User: The target is a SnoaL-like domain-containing protein from Novosphingobium, and the binder is a nanobody. What is the site like?

Target: MTTNKDRALEACRLLSERDLDTMFAAFAEDGTWTMPYLPDRFAFAGERDKTAMRELLDGFLGGFEHFEFHVEQAVADGDTVAILGKSYGIGPRSAIYRNTYHLFFTYRDGVLLKVRELFDPYQVEAYVAQVEAQAA

Starting binder: DVQLQASGGGSVQAGGSLRLSCVASQNIGNIALMGWYRQVPGSQRERVALIFIFYTKLAGSVEGRFTISRDNAKNSIYLQMNNLKPEDSAVYYCRAEGKDDYWGQGTQVTVSS

Predicted structure:
Amino acid sequence: MTTNKDRALEACRLLSERDLDTMFAAFAEDGTWTMPYLPDRFAFAGERDKTAMRELLDGFLGGFEHFEFHVEQAVADGDTVAILGKSYGIGPRSAIYRNTYHLFFTYRDGVLLKVRELFDPYQVEAYVAQVEAQAA
Amino acid sequence: DVQLQASGGGSVQAGGSLRLSCVASQNIGNIALMGWYRQVPGSQRERVALIFIFYTKLAGSVEGRFTISRDNAKNSIYLQMNNLKPEDSAVYYCRAEGKDDYWGQGTQVTVSS
């Protein structure tokens, strides 16, 4: 019997492989993905539907020459799974991206309905600054 | 090979607006770093705007007046130029940087007093 914890771990594995087709096939059509940051401060902030979030991840992950996502801990309770994770990526011009993540997955009848994602926004900005400096 | 075609240039009075377009021959969703540059005769090309994923950066001289955007469905990036000044007159080039470095052929912008 596949648990929601098993489903969340599989989603993270697919993210690490950048197999977004398979990952998003398991995401509900009315699903949402939220990065609850101030929209005036951070371009990634806000709630996105399935299509918009797929587009964001295609752009962000597609820029990496190398990308890994690793689960450090997962805790499940009923329809929810909390993930502590880390990423490592090598982007354009050898720019290095590292981050840490808290992902909160909410399931509906075994289908992913909501993701709430927190990470260090300064690590995103540091990565962007590396790429920006090298593009000169 | 990616081919870039810039368009939308022309002549406009100071204070006017233009929108430049750059269309790629291939899907640009995997090209993370794109931008606009400009050059006047006798000078080096200077960066005007950069777009990386969902982040944008404008040169200080155009900040607040220009906006760069991306539409992956149309394989395009855009430069919206508002409140144009004579010093903005130049040939504008788009650039796409991925595995290789690609430049468009440019489009002329002329701003008269």

Expert: It spans two helical stretches of the target, around Phe60 and Val128, and nearby loops, mixing hydrophobic and charged residues. Every structure and outcome here is computed rather than measured. Numbering runs sequentially along each chain, not by an antibody scheme, and each variant is compared with the parent, the best design so far.

User: What do G29N and F54A do together?

Expert: Binder Gly29 in CDR1 grazes target Asp58 and Gly59, while Phe54 in CDR2 rests against target Ala43, Phe44 and Leu56. The pair is predicted to be helpful and is carried forward. Ala54 keeps target Phe44, which binder Ile53 now also reaches, and Asn29 remains peripheral. A smaller residue 54 may let CDR2 settle closer, though neither substitution is isolated.

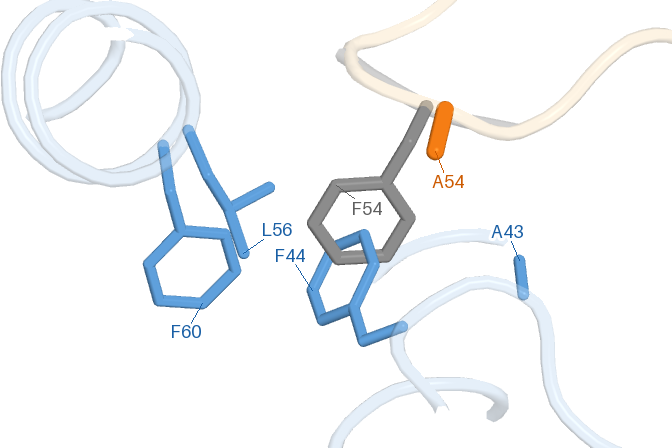
F54A is shown with the old side chain gray, the new one orange, and target Ala43, Phe44, Leu56 and Phe60 blue. In every panel, a dashed line is a polar contact in that particular model; the description keeps to bonds found in a majority of the models.

User: What about L50F with F52L?

Expert: In CDR2, Leu50 touches target Glu132, and Phe52 meets target Pro92, Tyr127, Val128 and Val131. The variant comes out far behind in the prediction, with no reliable placement. Crowding at 50 or losing the ring at 52 could be responsible.

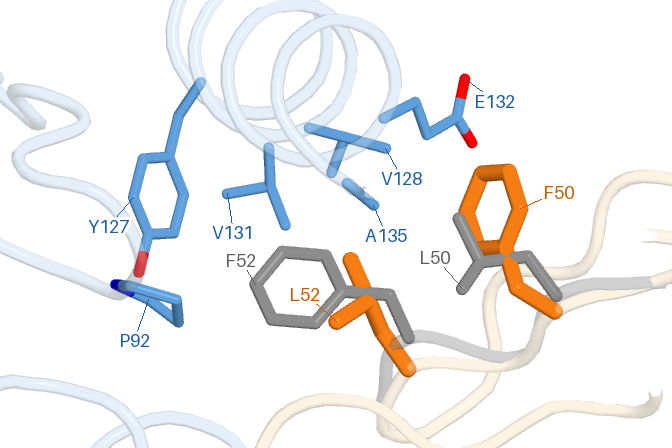
L50F and F52L are overlaid on the parent's pose near target Pro92, Tyr127, Val128, Val131 and Glu132.

User: And L33V?

Expert: Leu33 in CDR1 leans on target Val131. Shortening it is computed to be highly unfavorable, leaving the pose uncertain. Valine may not reach that hydrophobic surface.

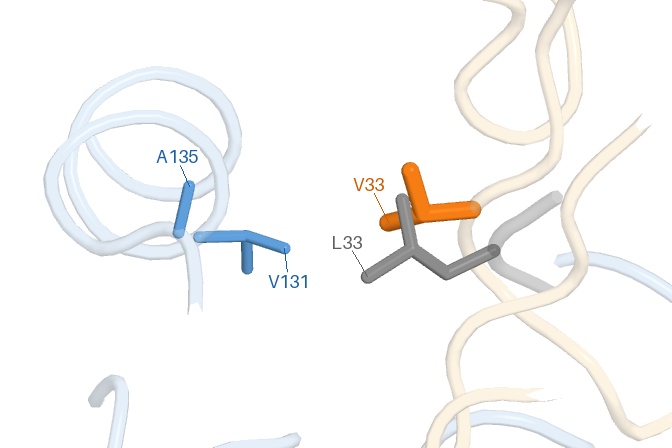
L33V appears beside target Val131 and Ala135.

User: How does F52D fare?

Expert: The binder's Phe52 ring lies against target Pro92, Tyr127, Val128 and Val131. Aspartate is predicted to be very harmful, and no convincing complex emerges. Burying a charge on this nonpolar patch is probably costly.

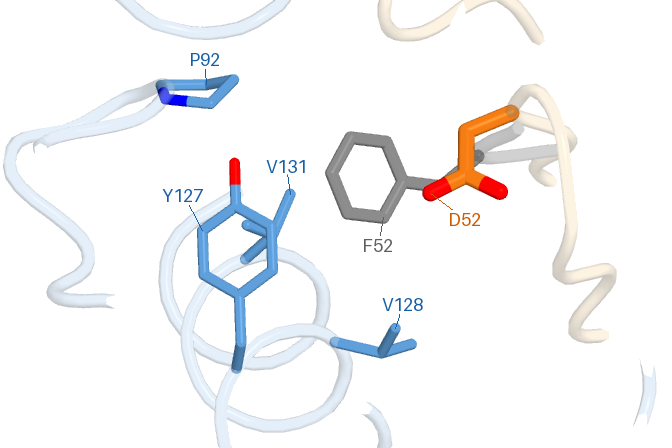
F52D is overlaid on the parent's pose beside target Pro92, Tyr127, Val128 and Val131.

User: What happens with L50A, Y55K and R95F?

Expert: Binder Leu50 contacts target Glu132; Tyr55 in CDR2 covers target Ala43, Phe44, Val124, Glu125 and Val128; and Arg95 in CDR3 sits near the similarly charged target Arg93. This variant falls far behind in the prediction and cannot be placed reliably. Losing tyrosine's broad packing is a plausible cause, but the effects cannot be separated.

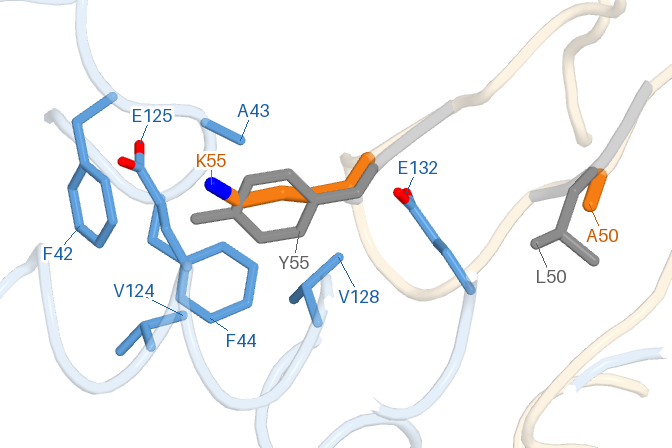
Y55K and L50A are overlaid on the parent's pose near target Phe44, Val124, Val128 and Glu132.

User: What does E97I do?

Expert: Glu97 in CDR3 forms a salt bridge with target Arg93. Replacing it is computed to be highly favorable, and this variant becomes the parent. The binder shifts, setting Ile97 against target Val131, Glu132 and Ala135. Binder Ala32 gains target Pro92 and binder Leu33 gains target Val128, although binder Arg47 loses a hydrogen bond. Nonpolar packing along the helix seems worth more than the salt bridge, whose charges must compete with water.

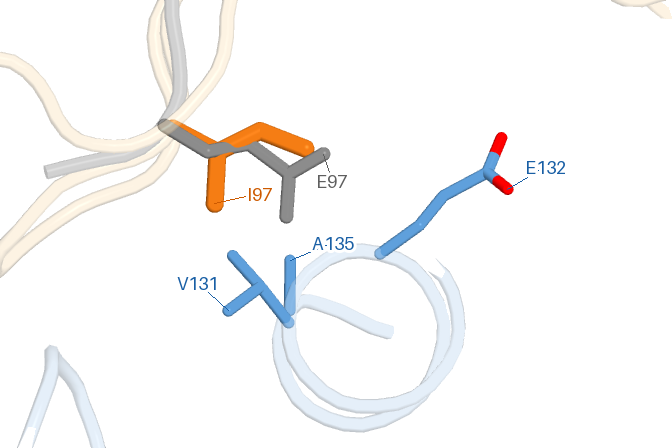
E97I is shown near target Val131, Glu132 and Ala135, with the old binder laid onto the new pose.

User: And R95V?

Expert: Binder Arg95 now only brushes target Glu132 and Ala135. Valine is predicted to be harmful. It makes no lasting contact, and although binder Asp101 gains a salt bridge to target Arg93, binder Asn29, Ala32 and Tyr55 each lose some packing. Arginine may help maintain the binder's orientation.

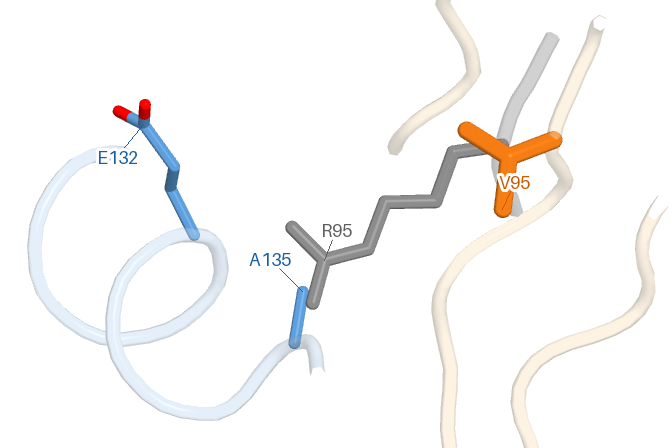
R95V appears with target Glu132 and Ala135.

User: How about I97F?

Expert: Binder Ile97 sits against target Val131, Glu132 and Ala135. Phenylalanine is predicted to be harmless but no improvement, so isoleucine stays. The ring keeps the same partners, while CDR1 loses some packing and binder Phe52 gains target Phe44. The position apparently accepts either hydrophobic shape.

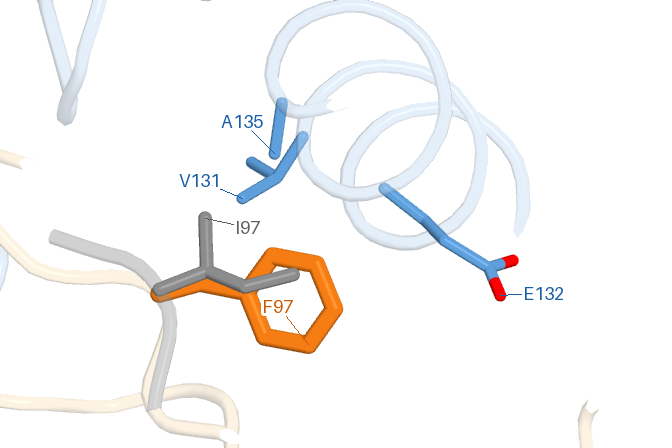
I97F is drawn against target Val131, Glu132 and Ala135.

User: What comes of Y55G with R95H?

Expert: Binder Tyr55 lies across target Phe44, Val124, Glu125 and Val128, while binder Arg95 skims target Glu132 and Ala135. The combination is computed to be strongly unfavorable, with no dependable pose. Glycine removes a ring bridging the target's loop and helix, which likely matters, though histidine may contribute.

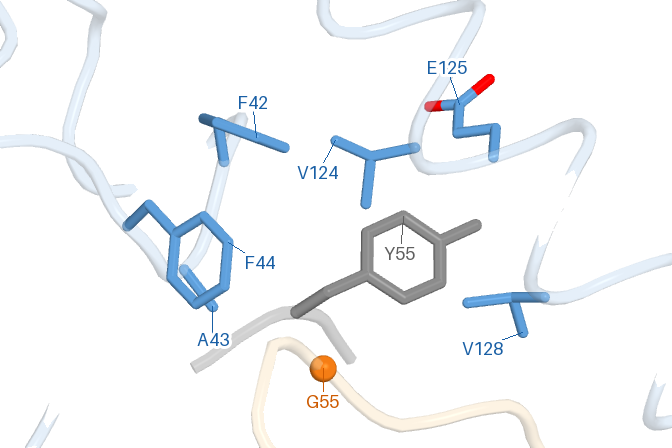
Y55G is shown among target Phe44, Val124, Glu125 and Val128.

User: What about F52H?

Expert: In this parent, binder Phe52 nestles among target Phe60, Val124, Tyr127 and Val128. Histidine comes out far behind in the prediction. It retains only target Phe60 and Val128, and binder Ile53 and Ala54 also lose packing. A smaller, more polar ring probably fills this hydrophobic space poorly.

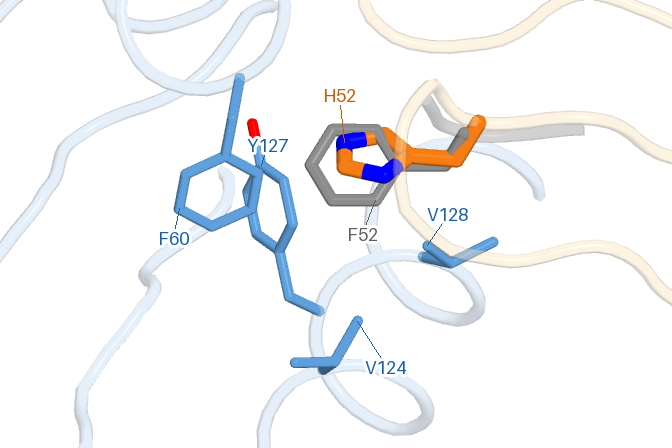
F52H appears among target Phe60, Val124, Tyr127 and Val128.

User: And K99W?

Expert: Lys99 in CDR3 lightly contacts target Pro92 and Arg93. The substitution is computed to be unfavorable. Tryptophan lies against target Glu65, Gly91 and Pro92, but binder Asn29 loses target Gly59, and framework Asn72 loses its hydrogen bond to target Glu55. The new packing may pull the binder away from existing partners.

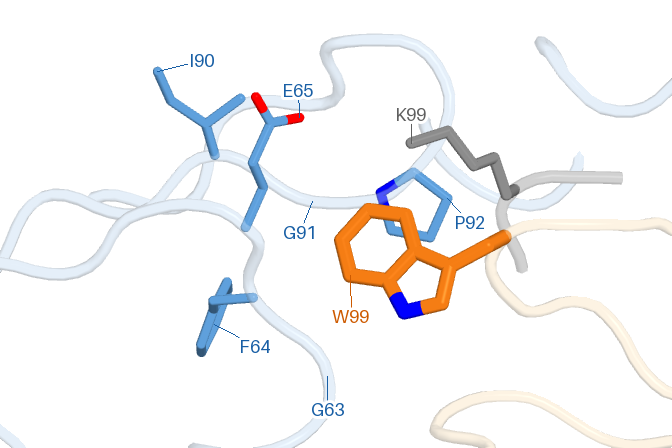
K99W is drawn near target Glu65, Gly91 and Pro92.

User: How does F52R compare?

Expert: Binder Phe52 has target Phe60, Val124, Tyr127 and Val128 around it. Arginine there is predicted to be very harmful, and the binder finds no trustworthy position. Taken with aspartate, this suggests the patch accommodates neither charge.

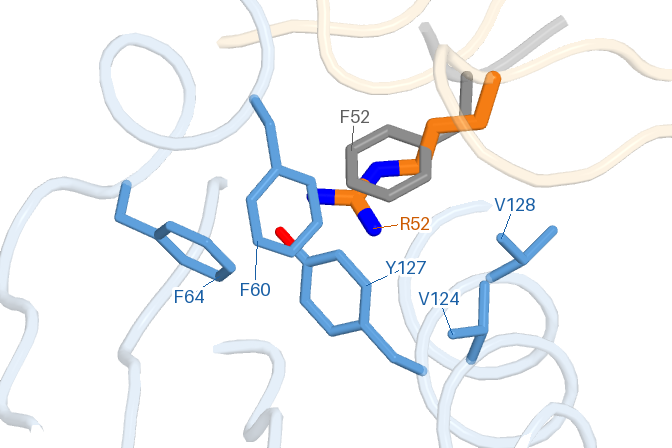
F52R is shown with target Phe60, Phe64, Val124, Tyr127 and Val128.

User: What if F52L, A54G and D100K are combined?

Expert: Binder Phe52 occupies that same patch, binder Ala54 touches target Ala43 and Phe44, and Asp100 in CDR3 grazes target Arg93. In the prediction, the variant comes out far behind. Leu52 keeps only target Phe60 and Val128, Gly54 makes a backbone hydrogen bond with target Phe44, and Lys100 has no steady partner. The resemblance to histidine suggests incomplete filling at 52, without isolating it.

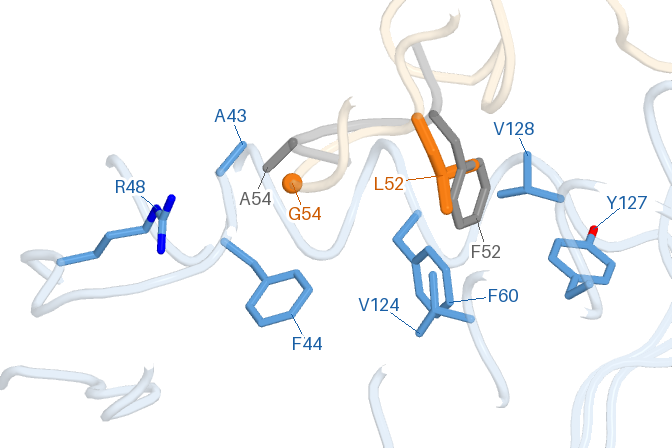
F52L and A54G appear near target Ala43, Phe44, Phe60, Val124, Tyr127 and Val128.

User: What does I53V do?

Expert: Ile53 in CDR2 presses against target Phe44, Leu56, Gly59 and Phe60. Valine comes out ahead in the prediction and joins the parent. It touches the same residues, so the contacts do not explain the gain.

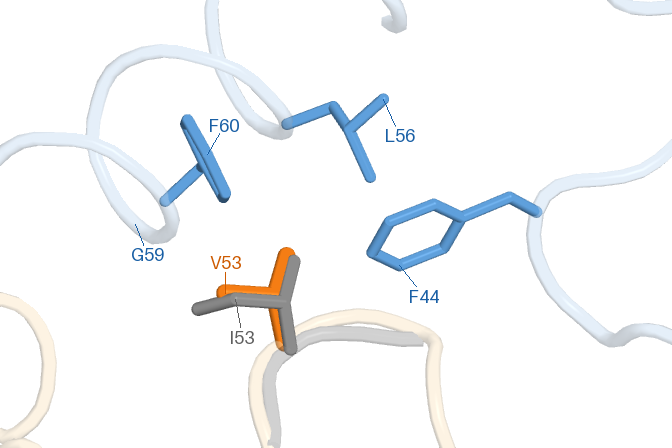
I53V is drawn among target Phe44, Leu56, Gly59 and Phe60.

User: And L33F with D100Q?

Expert: Binder Leu33 meets target Val128, Val131 and Glu132, while binder Asp100 just reaches target Arg93. Together the substitutions are predicted to be harmful. Phe33 trades target Glu132 for Pro92 and Tyr127, Gln100 makes no stable contact, and binder Asn29 and Ala32 lose packing. The ring may displace CDR1, though the lost charge at 100 could also matter.

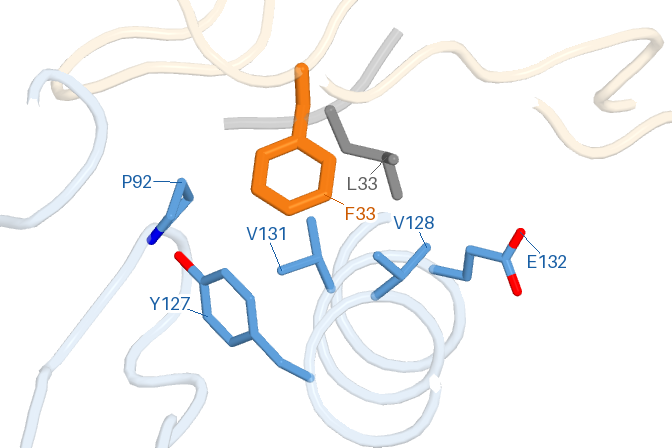
L33F is shown beside target Pro92, Tyr127, Val128, Val131 and Glu132.

User: How do N29Q, I31F and D101T fare?

Expert: Binder Asn29 rests on target Asp58 and Gly59 and shares a backbone hydrogen bond with target Gly63. Ile31 in CDR1 has no regular partner, and Asp101 in CDR3 brushes target Arg93 and Ala135. This variant is computed to be favorable and is kept. Gln29 retains the packing and hydrogen-bonds to the backbone of target Glu55, Phe31 grazes target Gly63, and Thr101 hydrogen-bonds to target Arg93. Binder Arg95 also gains a hydrogen bond to the backbone of target Ala136. These polar contacts may secure the interface's edges, but no single substitution can be credited.

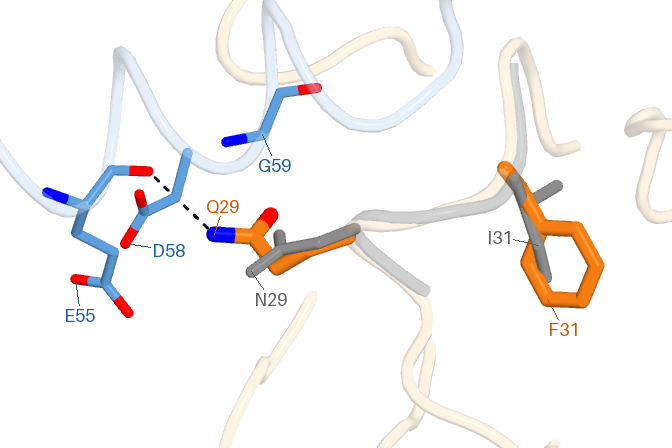
N29Q and I31F appear with target Glu55, Asp58 and Gly59.

User: Which design is best overall?

Expert: The one carrying G29Q, I31F, I53V, F54A, E97I and D101T relative to the start. It comes out far ahead of the starting binder in the prediction, with a confidently modelled interface.

Final binder: DVQLQASGGGSVQAGGSLRLSCVASQNIQNFALMGWYRQVPGSQRERVALIFVAYTKLAGSVEGRFTISRDNAKNSIYLQMNNLKPEDSAVYYCRAIGKDTYWGQGTQVTVSS

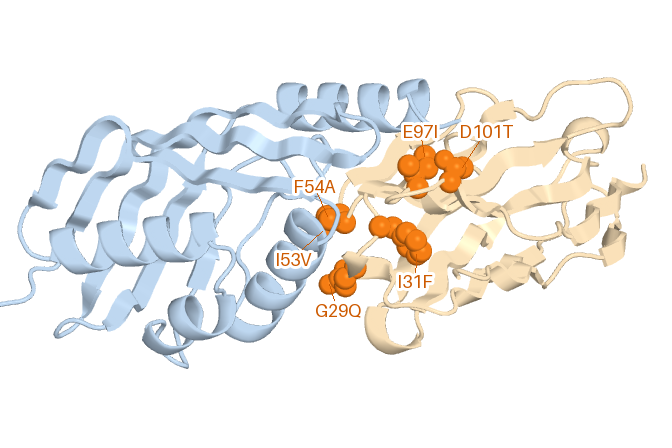
The whole complex shows the target pale blue, the binder pale orange, and side chains that differ from the start as orange spheres.

User: What does this target want from a binder?

Expert: The predictions favor a hydrophobic core built around CDR2. Binder Phe52 fits against target Phe60, Val124, Tyr127 and Val128, binder Tyr55 spans target Phe44 and the helix, and compact binder Val53 and Ala54 lie beside target Phe44. Leucine suits binder position 33, and isoleucine or phenylalanine suits 97, both facing target Val131. Around this core, binder Gln29, Asn72, Arg95 and Thr101 supply modelled hydrogen bonds, while framework Tyr37 and Arg47 engage target Glu132.

On the binder, the predictions argue against charged or smaller polar residues at 52, valine at 33 or 95, glutamate at 97 and tryptophan at 99. Replacing Leu50 or Tyr55, or enlarging Leu33, also looks risky, though that evidence comes only from combined substitutions.